Scientist: The site on this target is a chemical patchwork. Helix and strand residues meet there, and greasy side chains sit beside acidic and basic ones. A binder has to cover the greasy parts without burying a charge that has no partner. What are we working with?

Colleague: The target is UPF0250 protein GNH96_02860 from Methylococcus, and the binder is a nanobody, whose three CDR loops usually do most of the gripping. Every structure and every change in binding here is computed by a model; none has been measured.

Target sequence: MSLDELLDFPCEFPIKVFGSAEGGFAASVEAAVRLAAPELEEVSVTVRASGGGRFVAVTVTITASSQAQIEAIYGRIGTLPGVLMVL

Starting nanobody: QVQLVESGGGLVQAGGSLRLSCTASGRTSSIAIMAWFRQAPGKERDRVSAIFWSIGSTWYHDSVKGRFTISRDNAKNTVYLQMNSLKPEDTAVYYCAALAITNGGFDFLRIYWGQGTQVTVSS

Co-folded model of the target and the binder:
């Protein structure tokens, strides 16, 4: 069963990244998304503090075009320093 | 590993309601999407509804919009499908599915399925 059977592309796809509250983390996440999927035009980014301020939850919402695009994005985010979890 | 167990199916008269539940266990922190599918006899499996676990965004097939509602209880790792105004054509086995994000492997996405629960709507 492939993701194409679960989702109708193109579709809005939110990616949540939990990680370090150090400066620049959200920018690094957005940069990773754009590097993995350079065809993206709009990328929505929101940030919320977590863990008493030691961590942040970064939500990057894209218009996803394929399973391969999503996998490339998750793959690149997973290599970033400071990432605790990606959803 | 994620395991999914559905419940709440049964026999109901047309116009009635049922609430299905799907409880996830195992590595539930990796779940990104929970969804309901259904398969009627002699037909292919169809998507019914889905919910993005982290933000609560929902999707519905046109045939169930306004009648079915998907919702979640994060504390119980449970997704619900409230089915109202049921019709005989809603008769099917309903399956819960979960899309999980796996870190560090060749496949970053994995889909898990429940065993299914029968819903029968009599006229």
């Amino acid at each position: 069963m492939s993701l194409d059977e679960l989702l109708d592309f193109p579709c809005e796809f939110p990616i949540k990244v939990f990680g370090s509250a150090e400066g620049g983390f959200a920018a690094s996440v957005e940069a990773a998304v754009r590097l993995a999927a350079p065809e993206l035009e709009e990328v929505s980014v929101t940030v919320r503090a977590s863990g008493g301020g030691r961590f942040v939850a970064v939500t990057v919402t894209i218009t996803a075009s394929s399973q391969a695009q999503i996998e490339a994005i998750y793959g690149r985010i997973g290599t970033l320093p400071g990432v605790l979890m990606v959803l | 590993q994620v395991q999914l167990v559905e419940s709440g199916g049964g026999l109901v008269q047309a116009g009635g309601s049922l609430r299905l539940s799907c409880t996830a266990s195992g590595r539930t922190s990796s779940i990104a999407i929970m969804a309901w599918f259904r398969q009627a006899p002699g037909k292919e499996r169809d998507r019914v509804s889905a919910i993005f676990w982290s933000i609560g965004s929902t999707w519905y097939h046109d045939s169930v919009k306004g009648r079915f509602t998907i919702s979640r209880d994060n504390a119980k790792n449970t997704v619900y499908l409230q089915m109202n105004s049921l019709k005989p054509e809603d008769t099917a086995v309903y399956y819960c599915a979960a899309l999980a994000i796996t870190n560090g492997g060749f496949d970053f996405l994995r889909i898990y399925w429940g065993q299914g629960t029968q819903v029968t709507v009599s006229s």

Residues are numbered sequentially along each chain. The starting nanobody has no reliable modelled pose, so its own contacts can't be listed.

Scientist: Then the first mutant pairs S30N in CDR1 with S54E in CDR2. What does it do?

Colleague: The predicted effect is close to nil, so the parent sequence stays. In the mutant's model, binder Asn30 only grazes target Met85 and Leu87, while binder Glu54 touches target Lys16 and Leu87 and forms a salt bridge with Lys16. Opposite charges explain that bridge, but it brings no clear predicted gain.

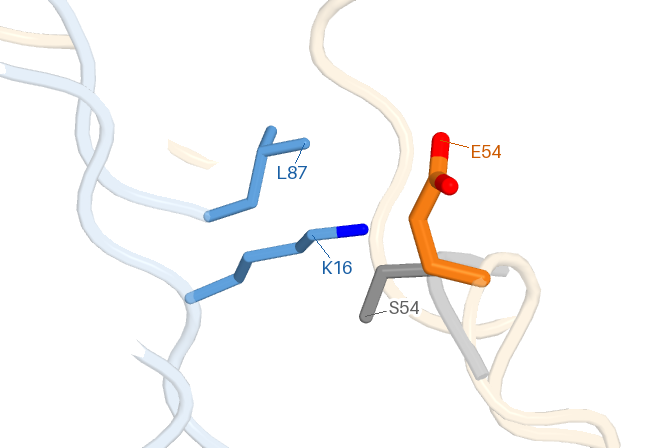
Close-up of S54E with target Lys16 and Leu87; the old side chain is gray, the new one orange and the target blue. Only one of the repeated predictions is pictured each time, with dashes for its possible hydrogen bonds; a bond that most other predictions lack is treated as absent in the text.

Scientist: What about A35L in CDR1 with S54Q in CDR2? The parent's contacts are still unknown.

Colleague: Neutral again by the score, and not carried forward. Binder Leu35 rests on target Leu6, and Gln54 reaches target Lys16 and Leu87. Those contacts look sensible, yet without a parent pose we can't say what they replace.

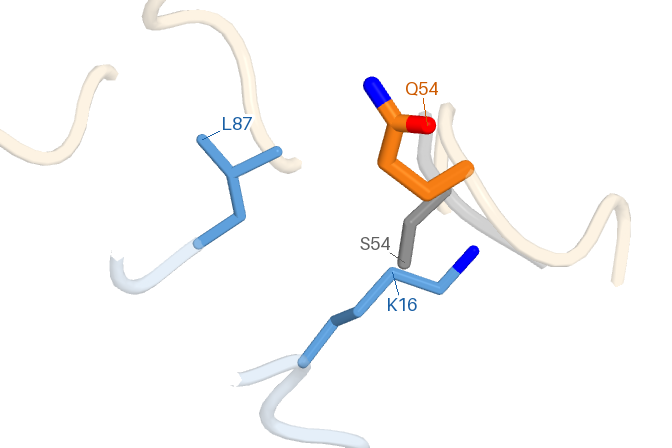
Close-up of S54Q with target Lys16 and Leu87.

Scientist: Next is a single replacement in CDR2, W53F, one aromatic for a smaller one.

Colleague: This mutant is superior by the score, and it becomes the parent sequence. Phe53 makes no lasting contact with the target, so the contacts don't explain the predicted gain. The model does now give a usable pose, so old contacts can be named from here on.

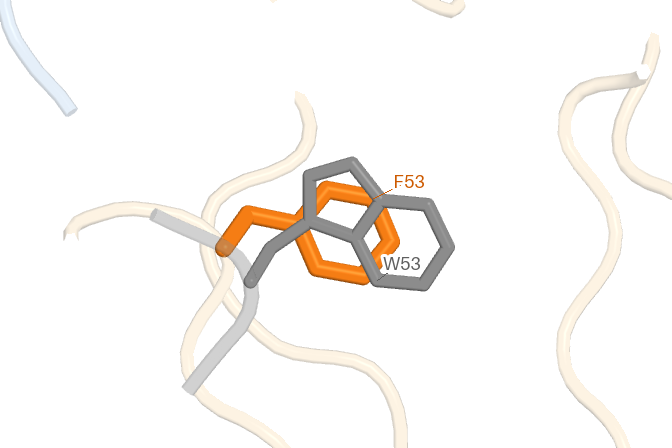
Close-up of W53F, with no target residue near enough to be drawn.

Scientist: In that pose, binder Ile33 in CDR1 lies against target Leu6 and Phe13, and Ile101 in CDR3 against target Tyr74 and Leu87. The mutant carries I33W and I101Q.

Colleague: Predicted affinity decreases sharply, and the parent stays. No trustworthy pose remains to show new contacts. Gln101 puts a polar group where a greasy one sat, and Trp33 is much bulkier than Ile; either could be to blame, and the pair doesn't separate them.

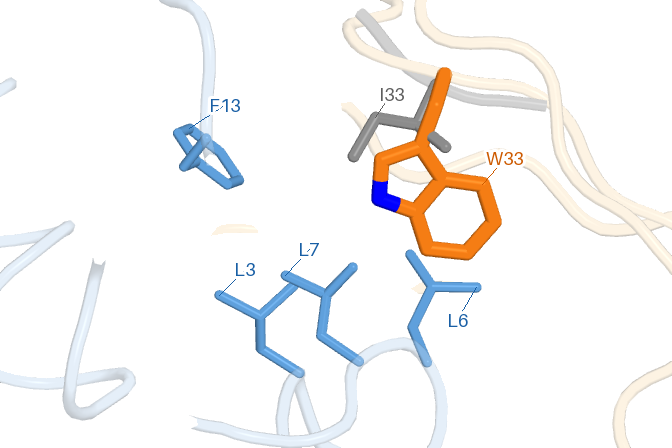
Close-up of I33W, laid onto the earlier design's pose, with target Leu3, Leu6, Leu7 and Phe13.

Scientist: Now two CDR3 replacements, D107S and L109D. Asp107 has no steady contact, while Leu109 sits on target Glu71 and Tyr74.

Colleague: There is essentially no predicted change, and the parent is kept. Neither new residue holds a steady contact. Elsewhere, binder Phe106 picks up target Gly78, Val83 and Val86, while Ala32 lets go of target Leu87. The new Phe106 contacts may offset what Leu109 gave up.

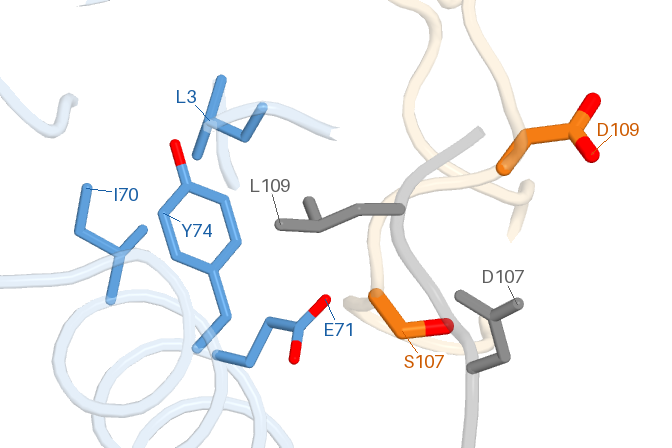
Close-up of L109D and D107S with target Leu3, Ile70, Glu71 and Tyr74.

Scientist: S29D comes next, in CDR1. Ser29 only skims target Met85 and Leu87.

Colleague: So does Asp29, and the score hardly moves. The parent stays. Binder Phe108 loses its contact with target Glu71, at no clear predicted cost. A residue at the rim can probably take a charge because little is buried there.

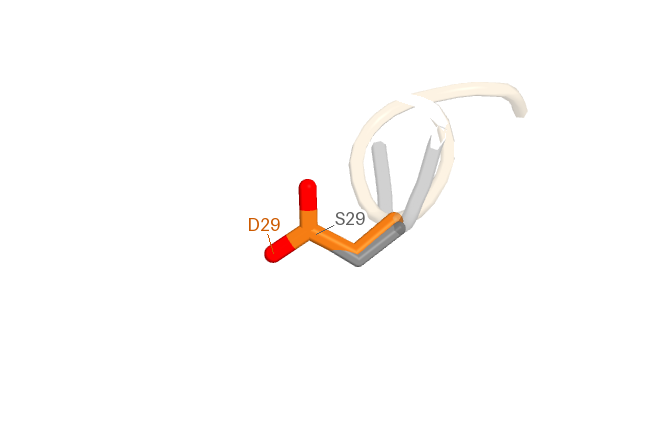
Close-up of S29D, with no target residue near enough to be drawn.

Scientist: Then L99T in CDR3, where Leu99 nestles against target Leu3 and Leu6.

Colleague: The predicted effect is negative, so Leu99 remains. The mutant has no dependable pose. Thr is smaller and more polar than Leu, which probably suits two target leucines less well.

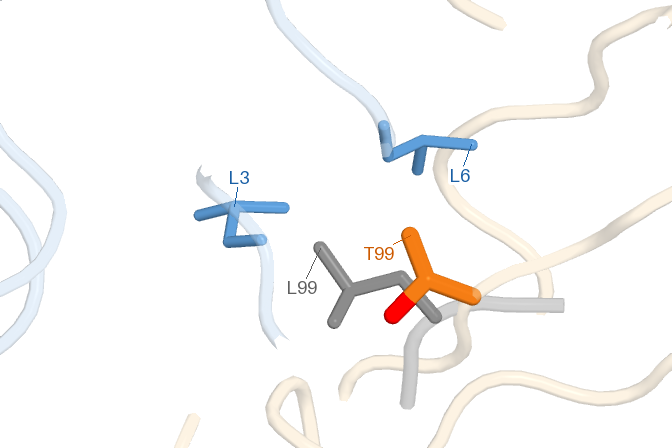
Close-up of L99T with target Leu3 and Leu6.

Scientist: I55L in CDR2 looks gentle: the two side chains are isomers. Ile55 contacts target Pro14.

Colleague: Even so, it is predicted to impair binding, and the parent carries on. The model gives no firm pose for Leu55. Since greasiness and size barely change, side-chain shape is the likeliest difference, but no contact confirms it.

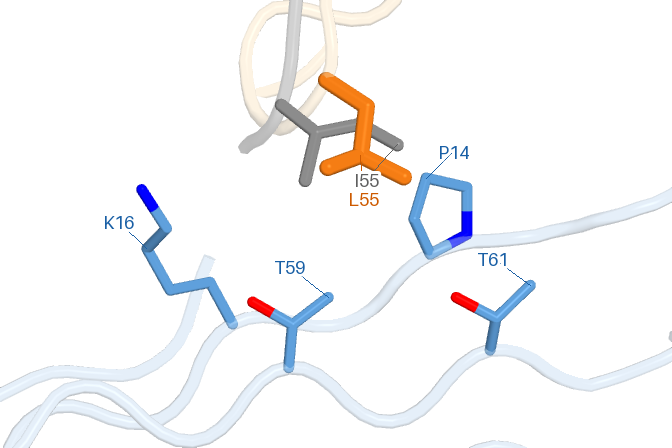
Close-up of I55L with target Pro14, Lys16, Thr59 and Thr61.

Scientist: The next mutant changes two CDR3 residues, L99N and I101H. Leu99 covers target Leu3 and Leu6; Ile101 covers target Tyr74 and Leu87.

Colleague: A large predicted loss, and the parent is unchanged. No reliable pose survives. Both replacements put polar groups against mostly greasy target residues, a plausible reason, though their shares can't be divided.

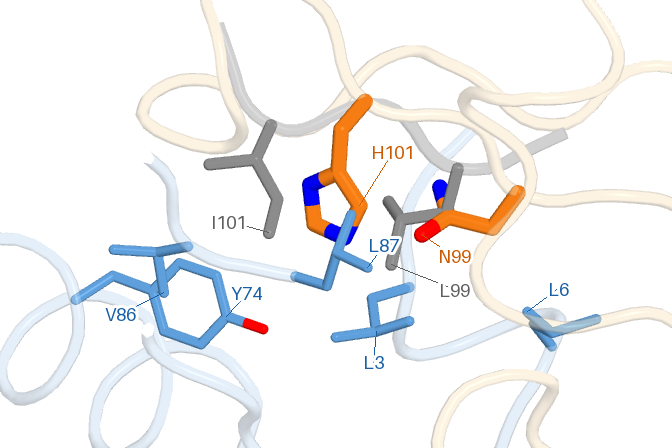
Close-up of I101H and L99N with target Leu3, Leu6, Tyr74, Val86 and Leu87.

Scientist: How about S57Y in CDR2 with L109I in CDR3? Ser57 just brushes target Pro14, and Leu109 rests on target Glu71 and Tyr74.

Colleague: The pair is inferior by the score and isn't adopted. With no confident pose for the mutant, we can't tell whether the much larger Tyr57, the reshaped Ile109 or both cause the predicted loss.

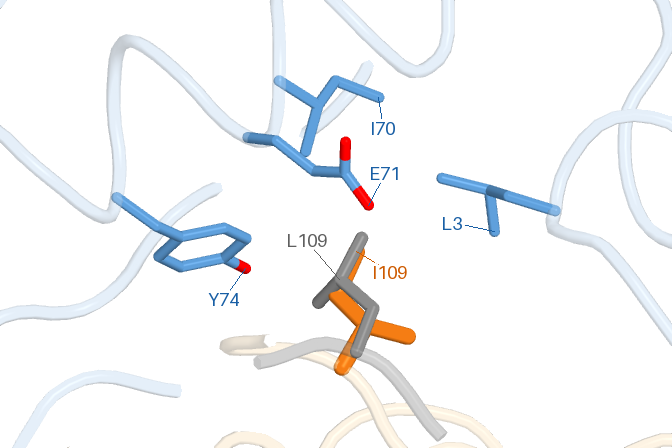
Close-up of L109I with target Leu3, Ile70, Glu71 and Tyr74.

Scientist: Two more in CDR3: I101V and R110S. Ile101 touches target Tyr74 and Leu87, whereas Arg110 has no steady contact.

Colleague: Predicted binding stays about level, so the parent is retained. Val101 keeps target Tyr74 but not Leu87, and Ser110 touches nothing steadily. Binder Phe108 also loses target Glu71 and Tyr74. Val is still greasy, which may be why the trimming is tolerated.

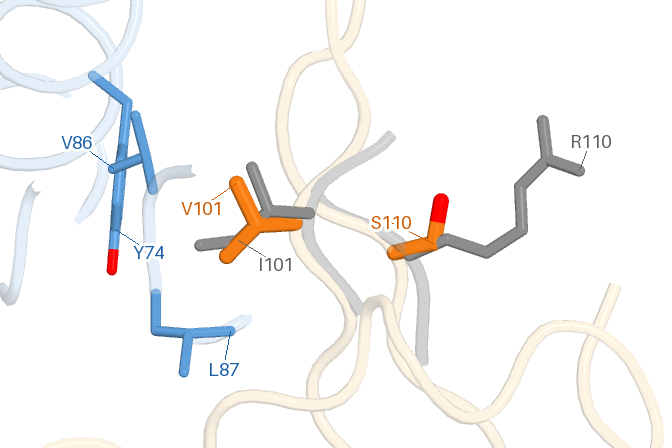
Close-up of I101V and R110S with target Tyr74, Val86 and Leu87.

Scientist: F52R in CDR2 swaps an aromatic ring for a positive charge. Phe52 lies on target Phe13 and Pro14.

Colleague: It is predicted to impair binding severely, and Phe52 stays. The mutant's pose can't be trusted. The likely reason is that Arg brings a charge to a greasy contact and gives up the ring.

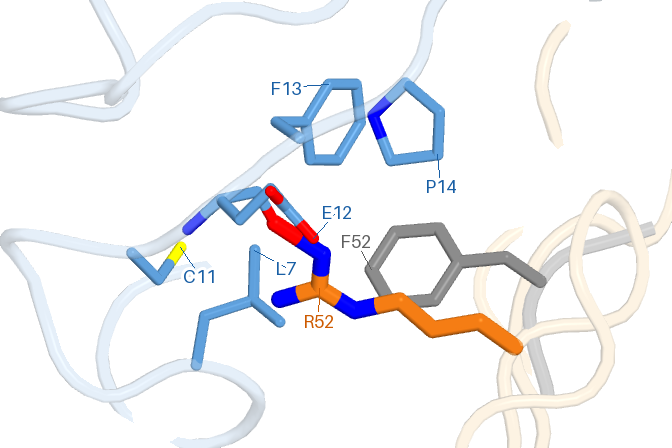
Close-up of F52R with target Leu7, Cys11, Glu12, Phe13 and Pro14.

Scientist: Back to CDR2 for S54L. The side chain of Ser54 hydrogen-bonds to the backbone of target Pro14, and its own backbone hydrogen-bonds to target Lys16.

Colleague: Here the predicted effect is negative, and the parent holds. No secure pose is available for Leu54. Its side chain can't form hydrogen bonds, so the link to Pro14 could not be kept, a reasonable explanation for the loss.

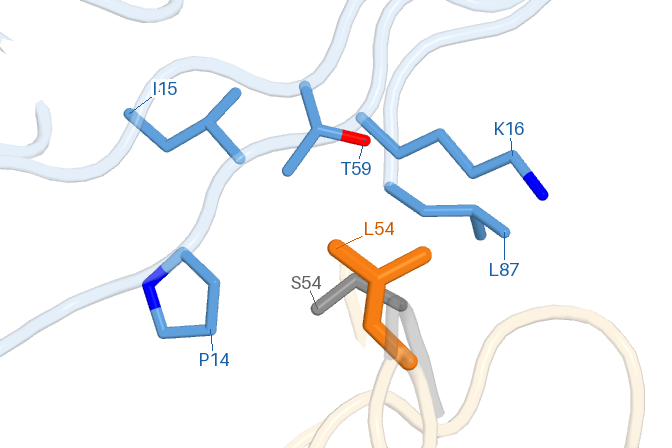
Close-up of S54L with target Pro14, Ile15, Lys16, Thr59 and Leu87.

Scientist: L99S returns to the CDR3 leucine that sits on target Leu3 and Leu6.

Colleague: Predicted affinity decreases, as it does with Thr, and Leu99 is kept. Again there is no dependable pose. Ser is small and polar, so it probably covers those leucines poorly.

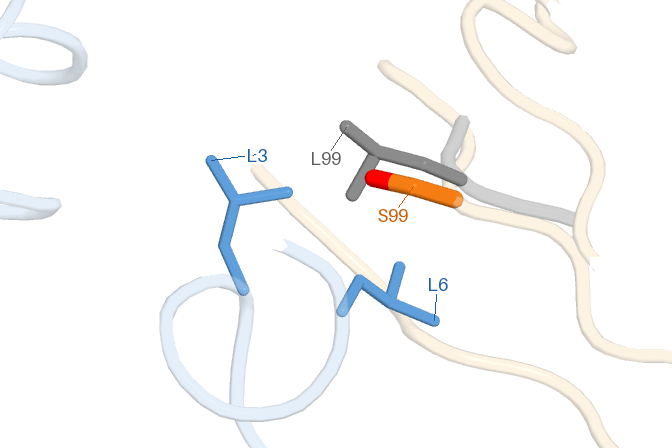
Close-up of L99S with target Leu3 and Leu6.

Scientist: And I101L, where Ile101 meets target Tyr74 and Leu87?

Colleague: It scores level with the parent, which stays. Leu101 holds target Tyr74 but not Leu87. Around it, binder Ile33 gains target Leu7 and Leu109 gains Ile70, while Ala32 loses Leu87 and Phe108 loses Tyr74. One greasy side chain replaces another, and the contacts roughly balance.

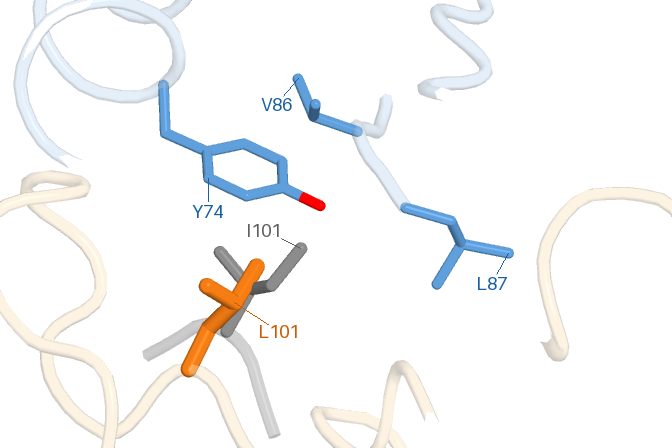
Close-up of I101L with target Tyr74, Val86 and Leu87.

Scientist: N103L, also in CDR3, replaces a polar residue that has no steady contact.

Colleague: A predicted gain, and this mutant becomes the parent sequence. Leu103 settles against target Gly78 and Val86, and binder Arg45, in the framework, forms a salt bridge with target Glu5. Greasy contact with Val86 is a likely contributor.

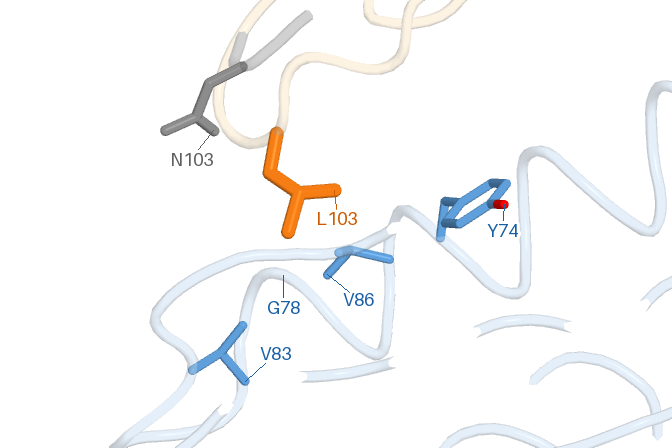
Close-up of N103L with target Tyr74, Gly78, Val83 and Val86.

Scientist: On that new parent, S29F in CDR1 is combined with I101V in CDR3. Ser29 skims target Met85 and Leu87, and Ile101 now touches only target Tyr74.

Colleague: The pair is far superior by the score and is carried forward. Val101 contacts target Tyr74 and Val86, but Phe29 has no steady contact of its own. Beside it, binder Ser30 reaches Met85 and hydrogen-bonds to the backbone of Val86, and Leu109 gains Ile70. Binder Arg47 loses hydrogen bonds to the backbones of Asp4, Glu5 and Leu7. The credit can't be split between the two replacements.

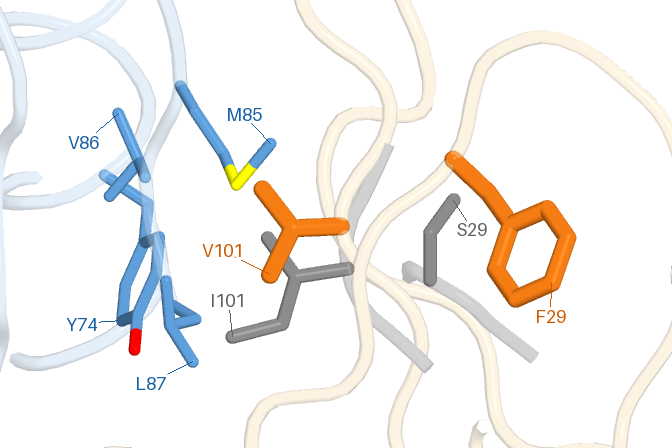
Close-up of I101V and S29F with target Tyr74, Met85, Val86 and Leu87.

Scientist: S54R puts a positive charge in CDR2, where Ser54 still hydrogen-bonds to target Pro14 and Lys16.

Colleague: It brings a large predicted loss, and Ser54 remains. Arg54 merely grazes target Leu87, and binder Ser30 loses Met85. Arg and target Lys16 are both positive, so repulsion is a likely factor.

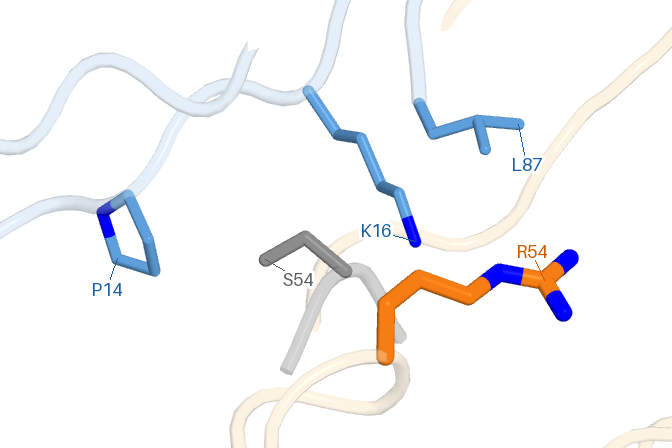
Close-up of S54R with target Pro14, Lys16 and Leu87.

Scientist: Last, L103D in CDR3. Leu103 rests on target Val86.

Colleague: It is predicted to impair binding, so the parent stands. Asp103 has no steady contact, and the hydrogen bond that Arg47 gains to the backbone of target Glu5 doesn't make up for it. A charged side chain is probably a poor match for Val86.

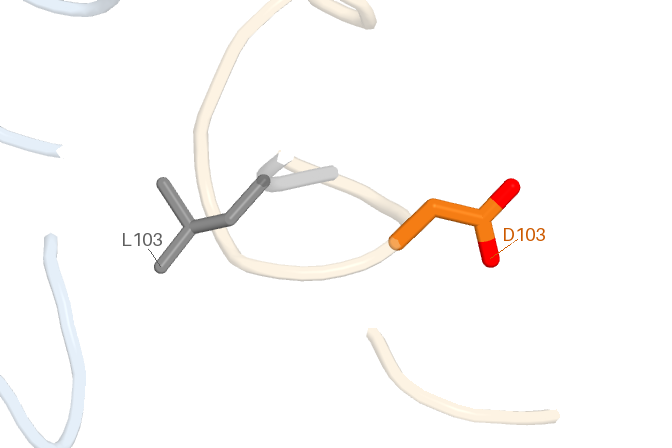
Close-up of L103D, with the old binder laid onto the new pose and no target residue near enough to be drawn.

Scientist: So which sequence ends up best?

Colleague: The one carrying W53F, N103L, S29F and I101V. Its predicted affinity is far above the starting nanobody's, and its modelled interface is confident.

Final nanobody: QVQLVESGGGLVQAGGSLRLSCTASGRTFSIAIMAWFRQAPGKERDRVSAIFFSIGSTWYHDSVKGRFTISRDNAKNTVYLQMNSLKPEDTAVYYCAALAVTLGGFDFLRIYWGQGTQVTVSS

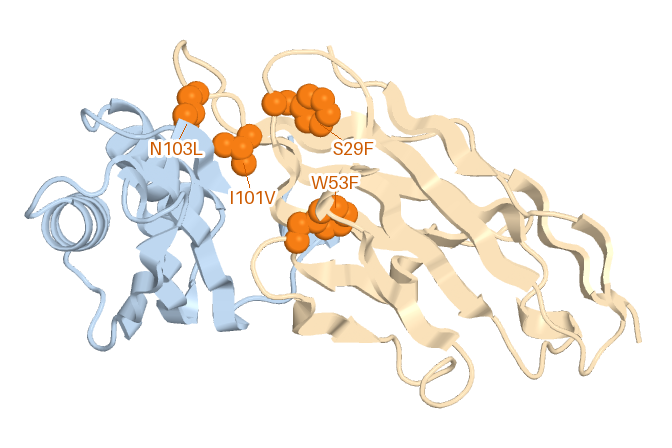
The whole final complex, with the target pale blue, the binder pale orange and the side chains that differ from the start shown as orange spheres.

Scientist: What does this target want from a binder?

Colleague: The predictions favor greasy side chains at most of the contact positions. In CDR3, Leu99 faces target Leu3, and both Thr and Ser are predicted to be worse there. Position 101, by Tyr74 and Val86, accepts Ile, Leu or Val; Gln and His appear only in pairs with large predicted losses. Leu103, on Val86, is favored over Asn and Asp.

In CDR2, Phe52 covers target Phe13 and Pro14, and Arg is strongly disfavored. Ile55 on Pro14 is preferred even to Leu. Position 54 favors small, polar Ser, which bonds to Pro14 and Lys16. Leu and especially Arg do worse, while Glu and Gln were neutral, but only in pairs on the starting sequence.

Scientist: And where should the doubt stay?

Colleague: Phe53 is favored over Trp for no visible reason. Phe29 is favored only together with Val101. Leu109 touches Met1, Ile70, Glu71 and Tyr74, but its paired replacements give a mixed picture. Ile33 sits on Leu7 and Phe13, and Trp there was tried only alongside Gln101. Arg45 and Arg47 form salt bridges with the target's acidic Glu5 and Asp8, which makes sense by charge, but neither was varied. What the predictions advise against is polar or charged groups facing the greasy patch, and positive charge near Lys16.